The starting design is a 70-residue minibinder set against a LytTR family transcriptional regulator from Carboxylicivirga.

Target sequence: MKKSTLILECQNQVQRIKCQHIVYLQYQQGAIRIWLNNNTQKQHSKSLRVVEQSLPDNFVKINRNVIINLHYLSAYFKTSQKVVLENGVEFDVSRRNASPLLGKILLLT

Starting design: PPPIDPELYPNYVIIIKYKDGRLEEETFKKGVEGAKEDVEDNVLGILDEPDFEEVWVYDNGRVVRRYVNQ

A model of the two together, with the target as the first chain:
């Protein structure tokens, strides 16, 4: 089921994050960093695969490490294979994710 | 195979050597649900790109898979 809230459980706490507040998620060195629209971040020791399964359809993986929220997508540059988010952050789009990304951009708002 | 920090031995590790000489290292904690699947997803993504030269996958500090770009 798709959810409007991402629930992250770790050893000492349970965090609830409204998906609409998530700009992007990035896996680095054993943890997921979740960048929020208030310019803060949260960090959890979670699998990117497992977290991706809990996210609604407006989230799309663009490379092996990064999932973006399409509601914050400012531009996708097909020639250079880069996305730019509304907060100015840029990411590369990998070969295997390029076609699915374009498909989602055209179908979802 | 490139050496890895012994601190990482309890984990899965992927090291990528790119054709331009860069090395990239990524760590996957074994106690985390989905870590094995993350490793597999990463390997697939790396092999699909033309820019890697060689990839090593470590399990508990030992190389268990190695890929060389053709």

Every structure here is computed, and every effect on binding is a prediction from the modelled interface, not a measurement.

The binder's second strand runs along target residues Y27 to G30, and the following loop lies over target S45 to S47. On the binder's helix, D38 hydrogen-bonds to target S47 and the backbone of L48 and R49, while D41 forms a salt bridge with R49. Binder residues Y18, E24, N42 and I46 gather around target R64, and binder E49 and P50 rest on target R95. Each variant is compared with the reference, the best design so far.

F28I appears to have no effect on predicted binding. The binder's phenylalanine, on the second strand, rests against target Y27, which the smaller isoleucine only grazes. Nearby, binder E26 trades its contacts with target Y27 to Q29 for a salt bridge to R64, so losses and gains may cancel. The reference keeps F28.

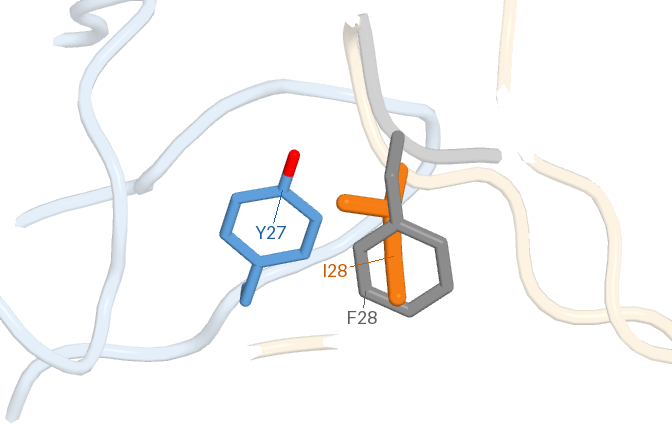
F28I beside target Y27, with the old side chain in gray, the new one in orange and the target in blue. These views use one predicted model apiece and draw its polar contacts as dashes; some don't hold up in repeat predictions, and the text doesn't count them.

The predicted consequence of T27E is greatly weakened binding. Binder T27 pairs with target Y27 and G30 through its backbone, but the glutamate variant finds no reliable placement. Threonine's branched side chain favors a strand conformation, so glutamate may hold that backbone less well, besides adding a charge.

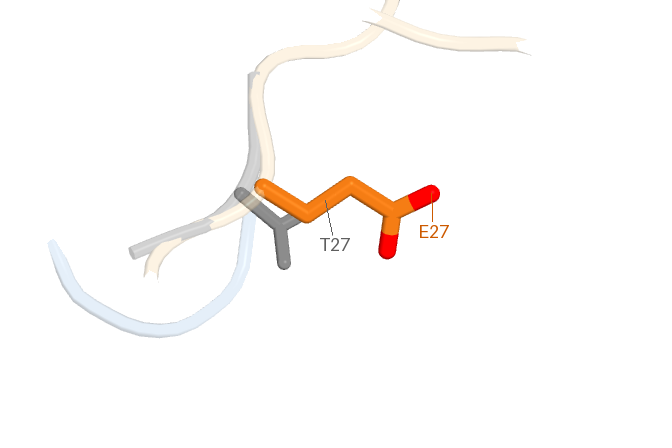
T27E, with no target residue close enough to be drawn.

K29N+P50G makes the design bind far worse in the prediction. Both are loop positions: K29 lies against target G30 and hydrogen-bonds to S45, while P50 leans on target R95. The variant has no convincing docked arrangement. Asparagine's shorter reach or glycine's flexibility could be responsible, but their effects cannot be separated.

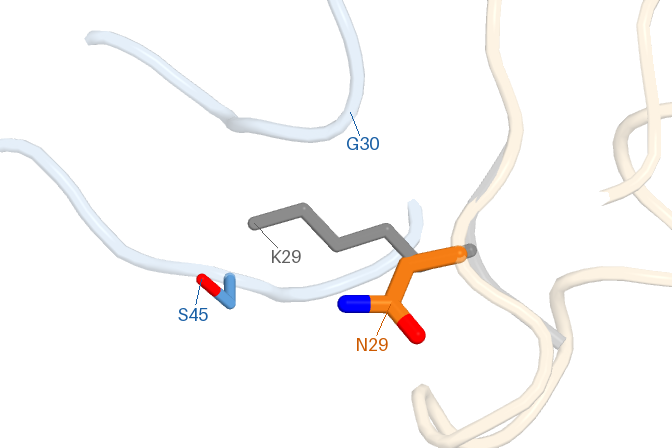
K29N with target G30 and S45.

Modelled with the target, Y18Q+L44I is seemingly a much weaker binder. Y18, on the binder's first strand, hydrogen-bonds to target R64, and L44, on the helix, brushes target R96. The new complex is too uncertain to read. Losing an aromatic ring may matter, as may putting a strand-favoring isoleucine in a helix.

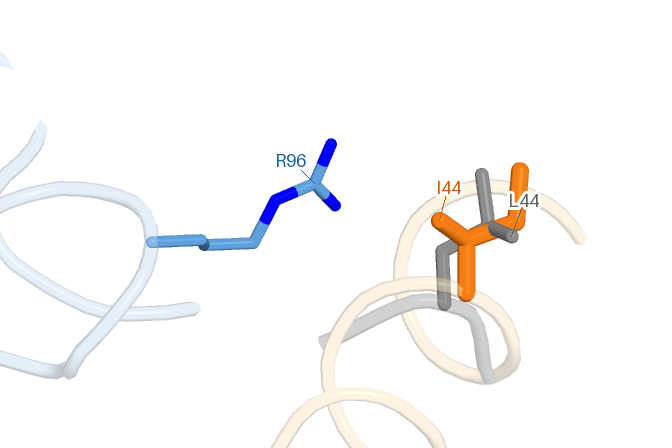
L44I near target R96.

Computationally, K29T+E33F binds less well than the reference. In the loop, threonine loses the lysine's hydrogen bond to target S45 and only skims Y27 and G30. Phenylalanine sits against target V50, as the glutamate does. The lost lysine contacts are a plausible cause, though E33F may share the blame.

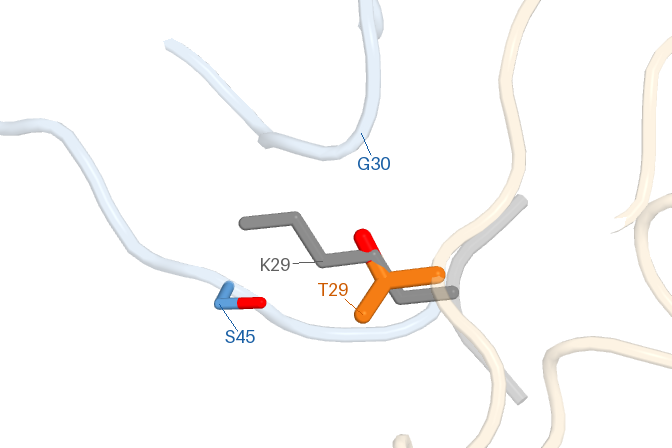
K29T with target G30 and S45.

L44F appears to impair predicted binding. The larger ring reaches from the helix to lie against target R96, which leucine hardly meets. That added contact does not explain the decline, and the starting design remains the reference.

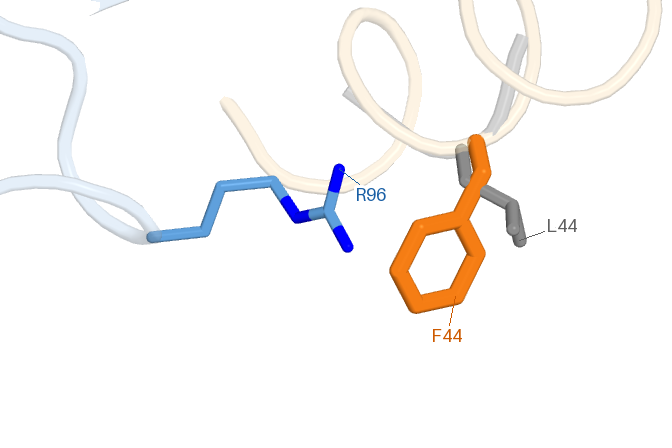
L44F beside target R96.

The expected consequence of T27I is strengthened binding. Isoleucine keeps both backbone hydrogen bonds, to target Y27 and G30, and adds packing against Q29. It branches close to the backbone just as threonine does, so it probably preserves the strand while offering more nonpolar surface. T27I is carried forward as the new reference.

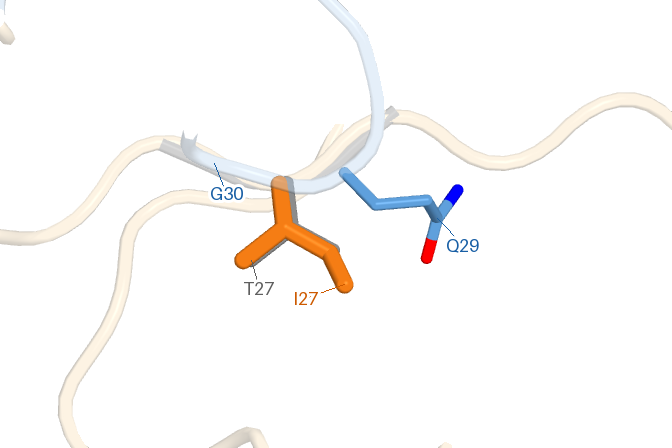
T27I with target Q29 and G30.

G34P+N42D makes modelled binding far worse. In the reference, the backbone of loop residue G34 hydrogen-bonds to target S47, and helix residue N42 touches target R64. The variant cannot be placed with confidence. Proline restricts the backbone and lacks an amide hydrogen, which could disrupt the loop, but the aspartate may also contribute.

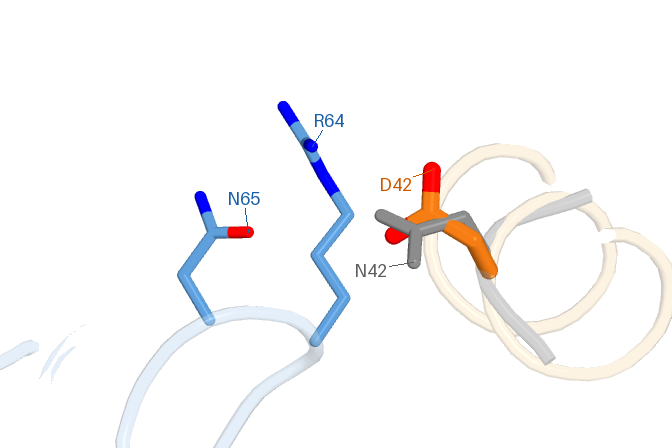
N42D with target R64 and N65.

In the modelled complex, D48E is seemingly a weaker binder. The helix aspartate makes only glancing contact with target R95 and R96, whereas the longer glutamate forms a salt bridge with R96. However, binder E49 lets go of target S94 and R95 and pairs with R64 instead. The new bridges may not repay that loss.

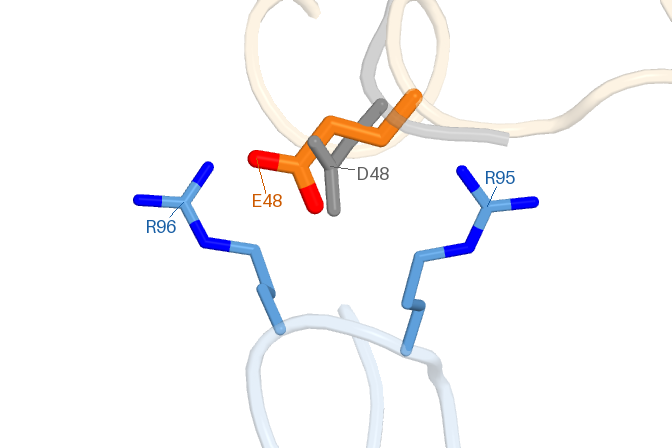
D48E with target R95 and R96.

By computation, G45D compares unfavorably with the reference. The helix glycine scarcely reaches target R96, while aspartate forms a salt bridge with it and hydrogen-bonds to N97 and the backbone of R64. Meanwhile, binder E26 leaves target Y27 to Q29 for R64. That shift could offset the gains, although F28I shows a similar one at no net cost, so the explanation is incomplete.

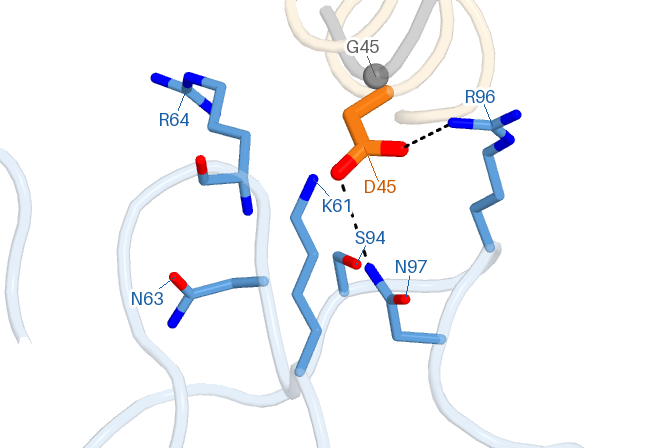
G45D among target K61, N63, R64, S94, R96 and N97.

L44K appears to impair predicted binding severely. In the current reference, binder L44 hydrogen-bonds through its backbone to target R96. With lysine, no dependable complex emerges, perhaps because its positive charge is repelled by this arginine-rich patch.

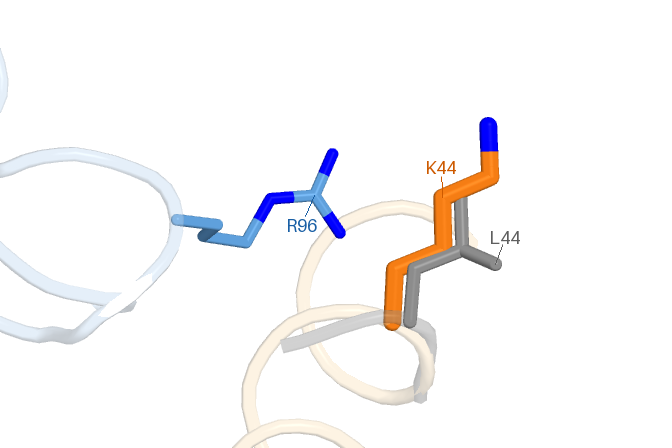
L44K near target R96.

The computed result of N42W+G45D is strengthened binding. On the helix, asparagine contacts only target R64, but tryptophan spreads across Y27, R64 and N65. Aspartate turns glycine's faint contact into a salt bridge with target R64 and hydrogen bonds to S94 and N97. Binder D48 also gains a salt bridge to target R96.

Since G45D alone fares worse against the same reference, adding the tryptophan is what reverses the outcome, possibly by helping to enclose R64. Whether W42 needs D45 is untested. Both replacements join T27I in the reference.

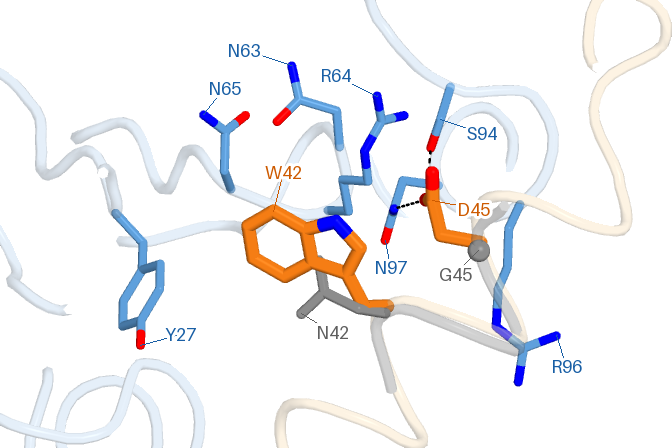
N42W+G45D among target Y27, N63, R64, N65, S94, R96 and N97.

E26D+D41E makes the design bind far worse, according to the prediction. Binder E26 lies against target Y27 and Q28 and hydrogen-bonds to the backbone of Q29 and G30, while the shorter aspartate merely grazes Q29. On the helix, position 41 switches its salt bridge from target R49 to R96, and binder D48 loses its own bridge to R96. Both replacements preserve charge, which suggests that length matters at one or both positions.

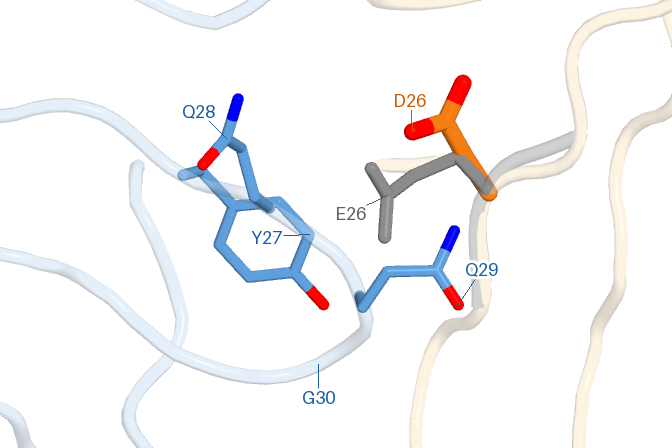
E26D with target Y27, Q28, Q29 and G30.

The D38S variant, as modelled, looks like a weaker binder. The helix aspartate engages target S47, L48 and R49, but serine keeps only the hydrogen bond to the R49 backbone. Binder I27, K29 and G34 also lose hydrogen bonds, suggesting that D38 helps seat the neighboring loop and strand.

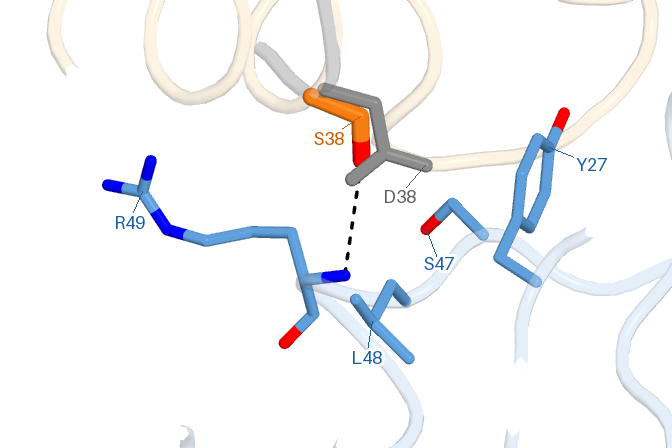
D38S with target Y27, S47, L48 and R49.

Computationally, Y18F binds more favorably than the reference. Removing the hydroxyl on the first strand gives up a hydrogen bond to target R64 and leaves the ring in only slight contact. Binder I16 now meets R64, while binder I46 loses touch with it and E33 with target V50. The arginine may settle better without the hydroxyl, though the contacts offer no clear reason. Y18F is carried forward.

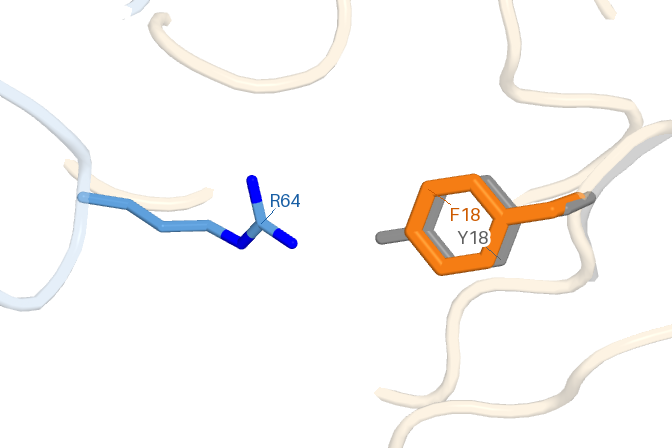
Y18F beside target R64.

P50E appears to impair modelled binding greatly. Glutamate keeps the proline's packing against target R95 and adds a salt bridge, while binder I16 loses its contact with target R64. These changes hardly account for so large a drop. Proline's rigidity may be worth more to this loop than a charge pair, and the reference keeps P50.

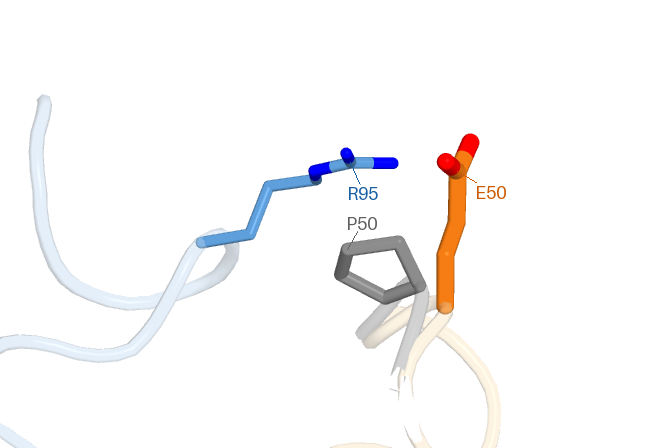
P50E beside target R95.

The best design overall is Y18F+T27I+N42W+G45D, which has a confidently modelled interface and is predicted to bind far better than the start.

Final design: PPPIDPELYPNYVIIIKFKDGRLEEEIFKKGVEGAKEDVEDWVLDILDEPDFEEVWVYDNGRVVRRYVNQ

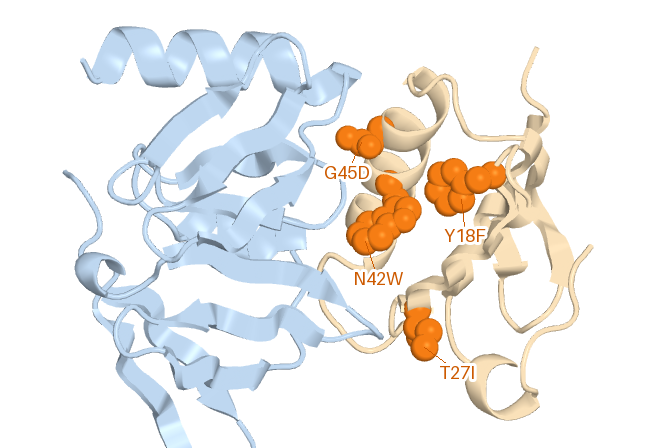
The final complex, with the target in pale blue, the binder in pale orange and the side chains of Y18F, T27I, N42W and G45D as orange spheres.

For this target, the predictions favor a binder strand paired along target Y27 to G30, with a branched, nonpolar isoleucine at binder position 27. They favor aspartate at 38 to hold target S47 to R49. Around target R64, they prefer a broad tryptophan at binder position 42 together with aspartate at 45, and phenylalanine over tyrosine at 18. Binder L44, D48 and P50 are best kept. The same may hold for E26, K29, G34 and D41, though these are only ever replaced in pairs.

The predictions disfavor glutamate at binder positions 27, 48 and 50, serine at 38, lysine or phenylalanine at 44, and D45 without W42. Although this face of the target is rich in arginine, an extra salt bridge does not by itself improve predicted binding, and each one has to be weighed against the contacts and backbone shape it may disturb.